# Substitutions in a nanobody designed against a GntR family regulator

An aspartate on one helix of the target, a GntR family transcriptional regulator from Bacillota, met side chains from all three binding loops (CDRs) of the starting nanobody. Structures and substitution effects alike were inferred from a computer model of the interface, not measured.

Target sequence: MFTIDVMSRVPVYEQLIKQVEDQVLKGIMKEGDKMPSVRSLSMELSTNPNTIQKAYMELDRRGILVSVPGKGSFISAEALKIVGNQSKEKLSDLKEIVRKLAYAGVSKSEITDMIEEVYKRI

Starting nanobody (VHH, 117 residues): QVQLQESGGGLVQAGGSLRLSCAASGSTFSNNYMGWYRQAPGKQRELVAVIKRRVTFYADSVKGRFTISRDNAKNTVYLQMDSLRPEDTAVYYCNAWTYGLDWEQYWGQGTQVTVSS

Computed backbone of the complex, before any changes:
Amino acid sequence: MFTIDVMSRVPVYEQLIKQVEDQVLKGIMKEGDKMPSVRSLSMELSTNPNTIQKAYMELDRRGILVSVPGKGSFISAEALKIVGNQSKEKLSDLKEIVRKLAYAGVSKSEITDMIEEVYKRI
Amino acid sequence: QVQLQESGGGLVQAGGSLRLSCAASGSTFSNNYMGWYRQAPGKQRELVAVIKRRVTFYADSVKGRFTISRDNAKNTVYLQMDSLRPEDTAVYYCNAWTYGLDWEQYWGQGTQVTVSS
């Protein structure tokens, strides 16, 4: 299940990529699951087929999808590992953000409360 | 421009193993899929396994029994077939393609695998 925000500054194909990555990370999409056809998803989302194709080609390039002629595109066995590694690299970014917030006077407890709020909504 | 040559087929008893090889010549395959399809008599050609770099995909019927691997230095892909069953009997075809707008595909001639009871 995918959605498009036409008012977003994020290009539509990137929105699709991030949603696939998120669903893989959450276990909603698993190894061997078949992606909707480019035509079917284009009709469902009222989006240019070339935009859907661009997202699928990038996911294929990253190794998240496996694309087989006449069969379609499938979530790869490596997809969760690939997406998980990308997410773990964000821990370094998070440390830097927290450091800047601390210098700006945001308390440790304010940051901890925000973290707890995020984890409650998972 | 791309030529694919399979080898390693033969007759084997159920429970046995075979290793198929597919040597590629011609254009570079570094960014292409390579894989194996099979066709039993009277049946449609079906996917067995594919590989692109480190990413693999297997048909459900062969998961855990077959392993696809690749030697980029030799431009060769391998299919290790273990715990063979009579229903694995087929002509096995090496295949190569690039995902994109035109899906250009190349096929080998095929190699017979026969698994007897």

Residues are numbered sequentially along each chain, not by an antibody scheme. The aspartate, target D60, contacted binder Y33, K52 and Y99. Nearby, target V66, S67, V68 and P69 formed a largely nonpolar stretch of strand and loop, covered mainly by aromatic binder residues. Each variant was made from the best nanobody so far, called the parent.

## W97->R

Binder W97, in CDR3, hydrogen-bonded to the backbone of target S67 and lay against target V68 and P69. The model suggested that arginine here left affinity far lower than before. No reliable complex emerged. Arginine can donate hydrogen bonds, but its flexible, charged side chain probably suited this nonpolar patch poorly.

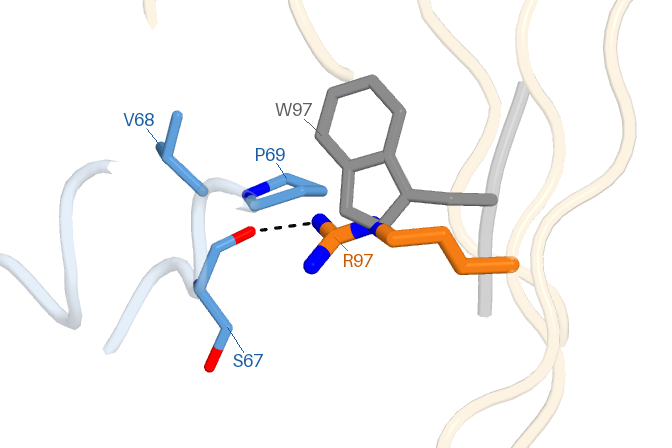
W97->R beside target S67, V68 and P69, with the old side chain gray, the new one orange and target residues blue. Each close-up shows one of several predicted models, with close polar atoms joined by dashes; the discussion ignores those that don't recur across predictions.

## Y99->I and L101->A

In CDR3, Y99 hydrogen-bonded to target Q53 and rested on target Y56, M57, D60 and S67, while L101 only grazed Q53. Scoring placed the double substitution far below the parent in predicted binding. Its contacts could not be assigned. Loss of the well-connected tyrosine was the likelier cause, although the two changes were not separated.

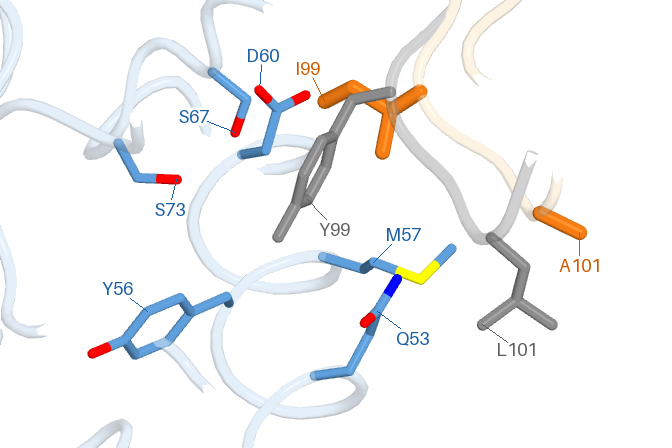
Y99->I and L101->A with target Q53, Y56, M57, D60, S67 and S73.

## T98->D

Binder T98 lay between two CDR3 contact residues but had no persistent target contact itself. Swapped into the parent, aspartate impaired predicted binding. The binding orientation became uncertain, and the contacts did not explain the loss.

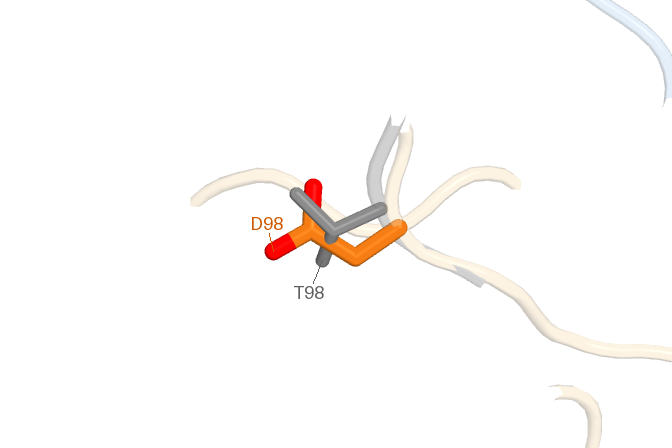
T98->D, with no target residue close enough to be drawn.

## T56->N and Y99->E

The backbone of T56, in CDR2, hydrogen-bonded to target E78, and Y99 spanned the target surface from Q53 to S67. For the variant replacing both, the interface was predicted to bind worse. The model did not settle on an arrangement. Glutamate removed a ring and may have brought negative charge near target D60, though N56 could also have contributed.

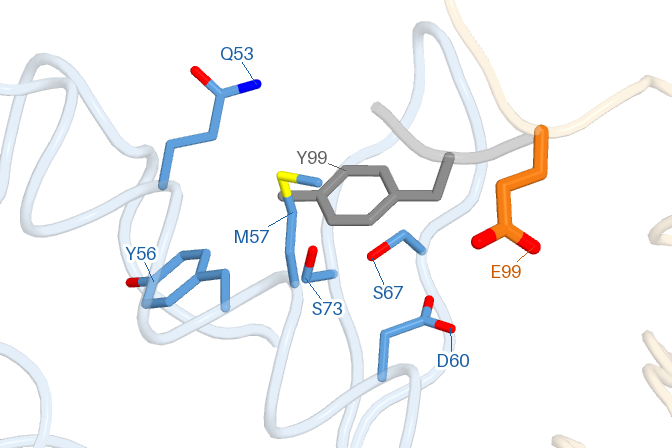
Y99->E with target Q53, Y56, M57, D60, S67 and S73.

## W97->N

This substitution put a small amide in place of the indole that bonded to the target S67 backbone and covered V68 and P69. Predicted binding strength seemed far lower than for the parent. No dependable geometry was obtained. Asparagine was probably too short and polar to supply both the hydrogen bond and the packing.

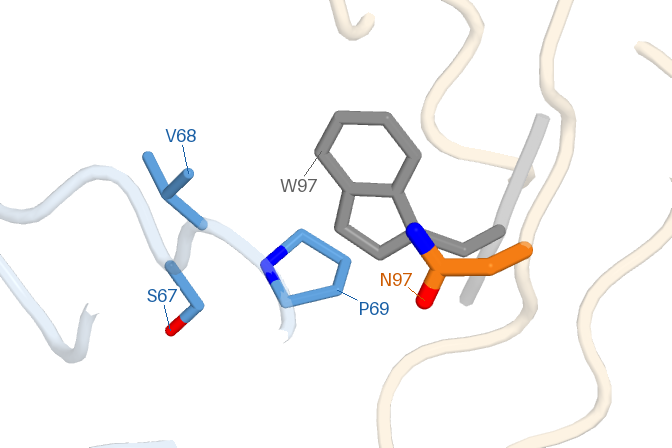
W97->N beside target S67, V68 and P69.

## N31->G

Binder N31, in CDR1, made no lasting contact with the target. The model suggested that glycine left affinity about where it was, and the parent was retained. G31 likewise stayed clear of the target, consistent with a side chain that mattered little to the interface.

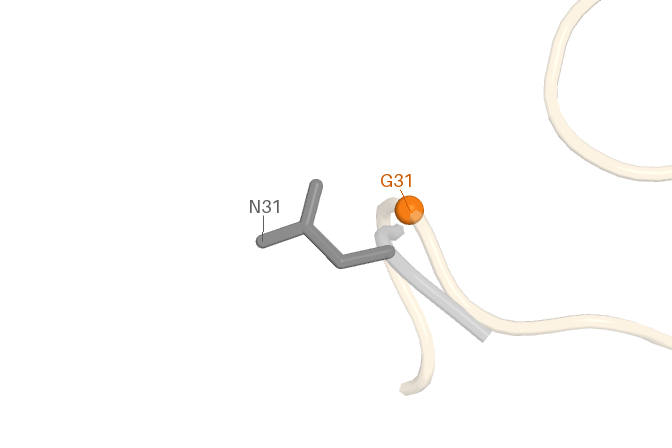
N31->G, with no target residue near enough to show.

## T56->S and Y99->K

Binder T56 held target E78 through its backbone, while Y99 bonded to target Q53 and lay along the same helix. Scoring put the serine and lysine pair far below the parent in predicted binding. Its placement on the target was unresolved. Lysine might have paired with target D60, but charge apparently could not stand in for the ring. The share due to S56 was unknown.

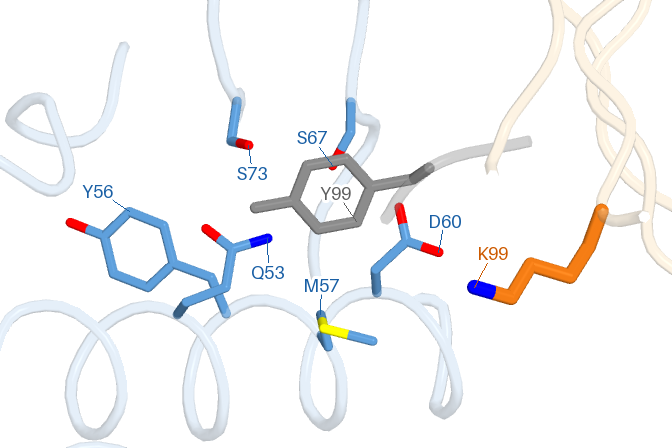
Y99->K laid onto the parent's pose, with target Q53, Y56, M57, D60, S67 and S73.

## Y99->N

Here Y99, which touched target Q53, Y56, M57, D60 and S67, was replaced alone. Introduced into the parent, asparagine weakened computed binding. The new contacts were uncertain, but this variant isolated a contribution from the tyrosine. A short polar group probably could not bridge the target helix and strand as the ring had.

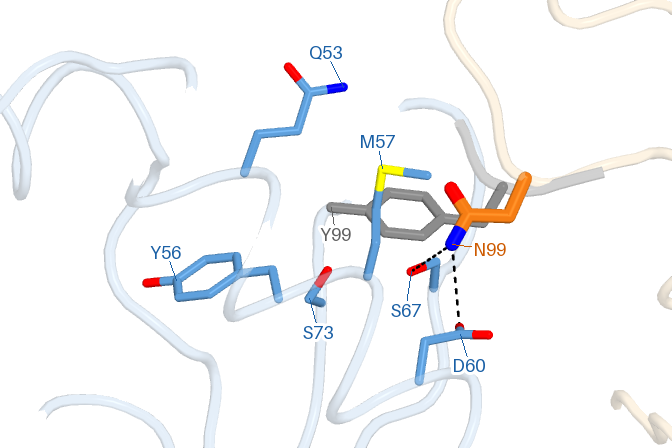
Y99->N with target Q53, Y56, M57, D60, S67 and S73.

## W97->Y

Tyrosine replaced the tryptophan that bonded to the target S67 backbone and rested on V68 and P69. For this variant, the interface was predicted to bind better, and it became the parent.

Y97 kept the backbone hydrogen bond and sat against target S67 and P69. Elsewhere, binder F57 gained contact with target V68, and binder V55 lost contact with target E78. Unlike arginine or asparagine, tyrosine retained both an aromatic face and a hydrogen-bond donor, and its smaller ring may have let the nanobody fit the strand better.

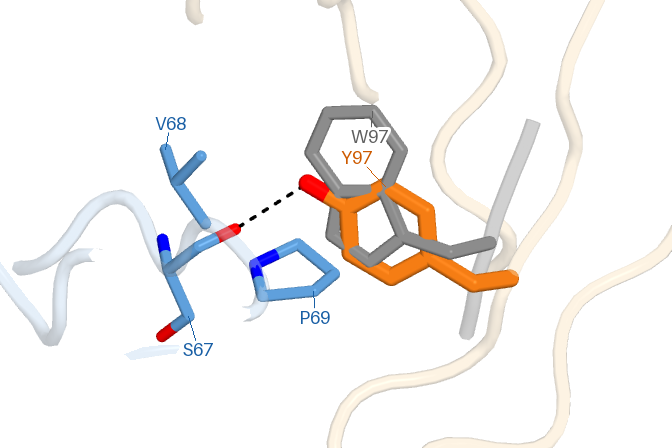
W97->Y beside target S67, V68 and P69.

## V55->A and Y58->P

In the new parent's CDR2, V55 touched target G63 and V66, while Y58 had no regular target partner. With both replaced, modelled binding strength seemed far lower than for the parent. No trustworthy complex was produced. Proline lacks a backbone NH and may have distorted the strand carrying binder F57, but this pair alone could not establish the cause.

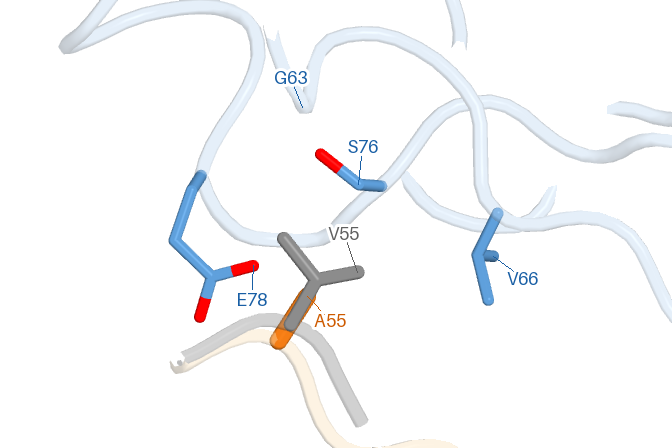
V55->A laid onto the parent's pose, with target G63, V66, S76 and E78.

## Y33->F and Y97->H

Y33, in CDR1, hydrogen-bonded to target D60 and the S67 backbone, and packed against both residues and V66. Binder Y97 also bonded to that backbone and touched target P69. The model suggested that the two substitutions left affinity far lower than before. The contacts were indeterminate. Both positions remained aromatic but lost their hydroxyls, which pointed to the hydrogen bonds as important without showing which position mattered more.

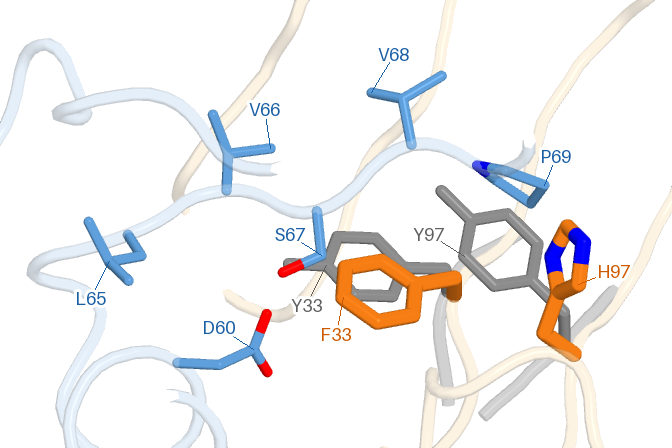
Y33->F and Y97->H laid onto the parent's pose, with target D60, L65, V66, S67, V68 and P69.

## F57->I and Y99->G

Binder F57 covered target V66, V68 and F74, and Y99 lay against target Y56, M57, D60 and S67. Scoring placed this variant far below the parent in expected binding. It had no well-defined docking position. Glycine presumably emptied the space the tyrosine had filled and loosened CDR3, although an effect of isoleucine could not be excluded.

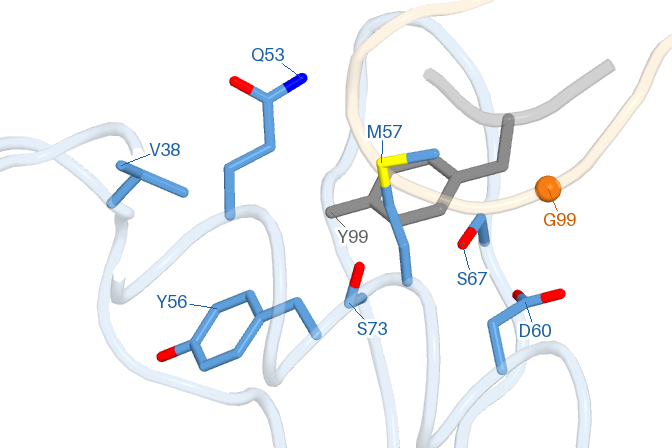
Y99->G with target V38, Q53, Y56, M57, D60, S67 and S73.

## F57->L

This substitution changed only the CDR2 ring lying on target V66, V68 and F74. Swapped into the parent, leucine did not appreciably alter predicted binding, and the parent stayed in place. L57 still touched target V66 and F74, though not V68. This patch therefore seemed to accept a nonpolar side chain without requiring a ring.

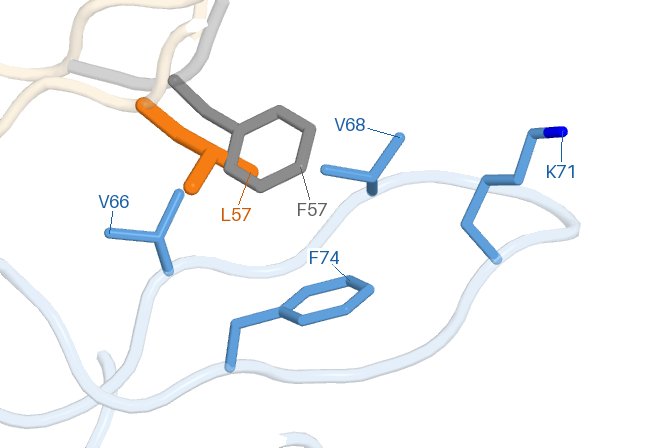
F57->L with target V66, V68, K71 and F74.

## K52->L and V55->L

In CDR2, K52 formed a salt bridge with target D60, and V55 sat against target G63 and V66. For the double leucine variant, the interface was predicted to bind far worse. The model could not place it with confidence. Leucine at 52 could not balance the aspartate's charge, and leucine at 55 may have crowded target G63. Either could have accounted for the loss.

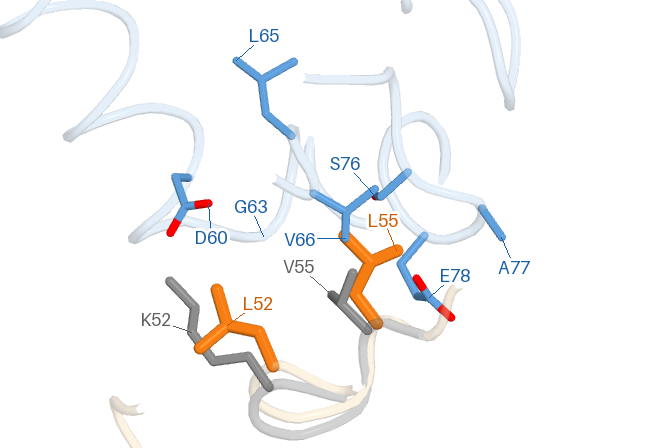
K52->L and V55->L laid onto the parent's pose, with target D60, G63, L65, V66, S76, A77 and E78.

## G100->M

G100, in CDR3, only brushed target Q53 and M57. With methionine there, computed binding strength seemed lower than for the parent. M100 made only marginal contact with target M57, so the contacts offered little explanation. A long, flexible side chain may have been costly to accommodate while adding almost no packing.

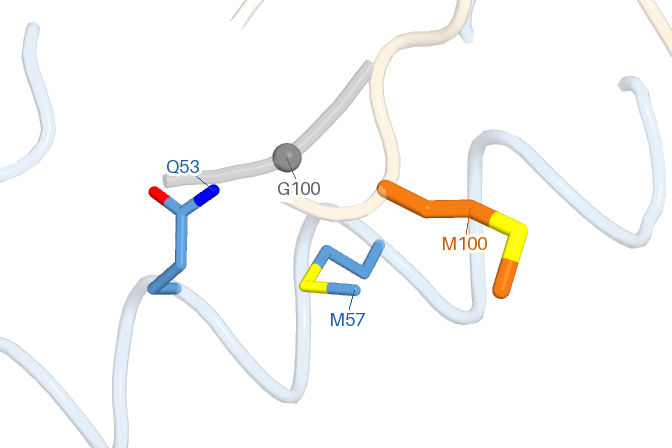
G100->M beside target Q53 and M57.

## T98->E

Binder T98 still had no sustained contact with the target. The model suggested that glutamate left affinity essentially where it was, and the change was not kept. E98 found no steady partner either. Negative charge alone thus seemed unlikely to explain the earlier aspartate result, although that variant had a different parent.

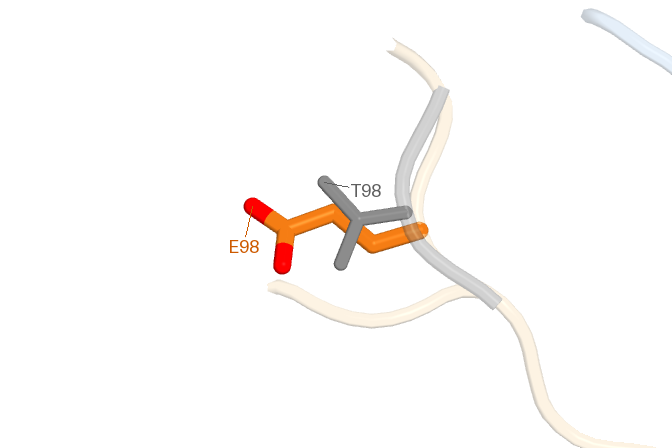
T98->E, with no target residue within drawing distance.

## V55->A and F57->L

Binder V55 touched target G63 and V66, and F57 covered target V66, V68 and F74. Scoring placed the pair of smaller side chains above the parent in predicted binding, and both were carried forward with Y97.

A55 touched target G63, and L57 touched target V66 and F74. Between them, binder T56 gained a backbone-to-backbone hydrogen bond with target A77, as well as backbone and side-chain bonds to target E78. Contacts from binder L47 to target K71 and from binder Y99 to target Y56 were lost.

Reduced bulk may have let CDR2 approach closely enough to form these bonds. Since F57->L alone had been neutral, alanine probably drove the gain, by itself or together with leucine. This also made proline the likelier cause of the loss with V55->A and Y58->P.

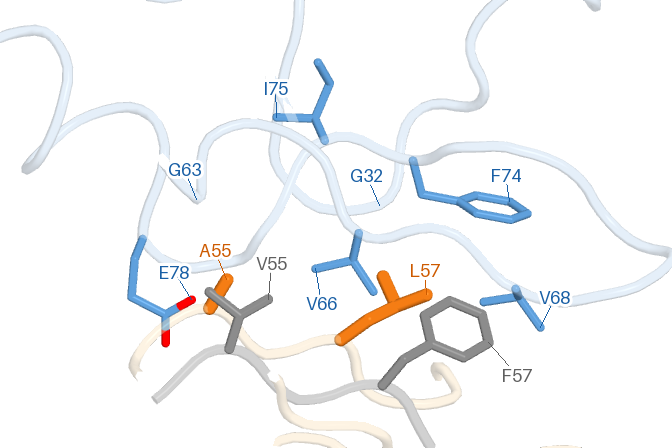
V55->A and F57->L with target G32, G63, V66, V68, F74, I75 and E78.

## G100->P

In this parent, binder G100 had no consistent target contact. Swapped in, proline boosted predicted binding, and the substitution was kept. P100 rested against target M57. Its compact ring supplied packing that methionine had scarcely made, and its restricted backbone may have steadied CDR3 beside Y99.

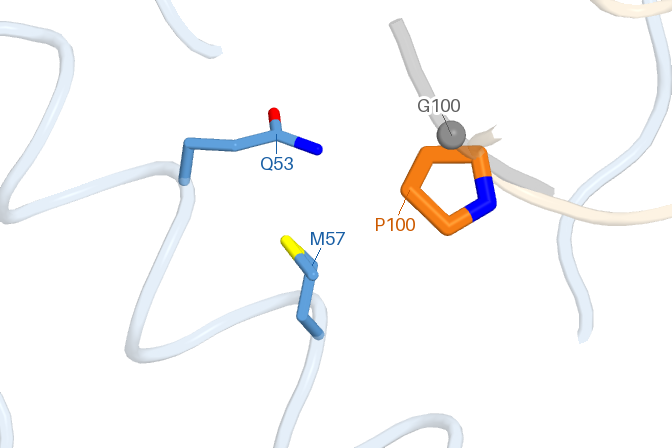
G100->P beside target Q53 and M57.

## The design with V55->A, F57->L, W97->Y and G100->P

The best design overall carried these four substitutions and was predicted to bind far better than the starting nanobody. Confidence in its modelled interface was moderate.

Final sequence: QVQLQESGGGLVQAGGSLRLSCAASGSTFSNNYMGWYRQAPGKQRELVAVIKRRATLYADSVKGRFTISRDNAKNTVYLQMDSLRPEDTAVYYCNAYTYPLDWEQYWGQGTQVTVSS

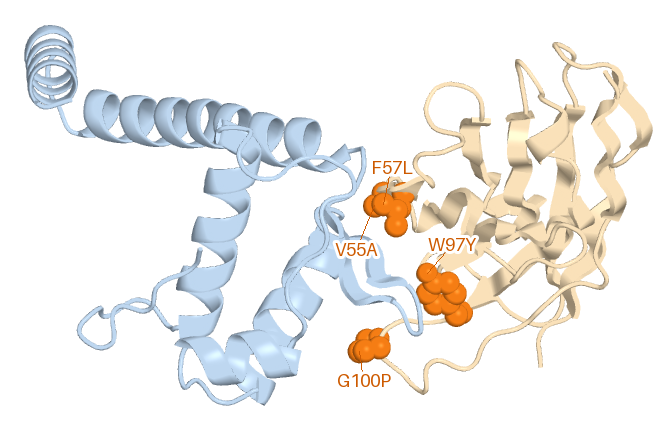
The final complex, with the target pale blue, the binder pale orange and side chains that differ from the start as orange spheres.

## What the predictions favored

The predictions favored a binder that surrounded target D60 and hydrogen-bonded to the target S67 backbone. Binder Y33 bonded to both, K52 supplied the opposing charge to D60, and Y99 laid a ring between the target helix and strand. At binder position 97, an aromatic hydrogen-bond donor was preferred, with tyrosine ahead of tryptophan. Binder W103 and Q105 also covered target P69 but were never varied.

Around this core, compact side chains were favored: alanine at 55 against target G63, paired with leucine at 57 against target V66 and F74, and proline at 100 against target M57. The smaller CDR2 pair appeared to let binder T56 bond to target A77 and E78.

The predictions argued against arginine or asparagine at 97, loss of the ring at 99, aspartate at 98 and methionine at 100. On the weaker evidence of paired substitutions, they also discouraged proline at 58, removal of the hydroxyls at 33 and 97, and leucines at 52 and 55.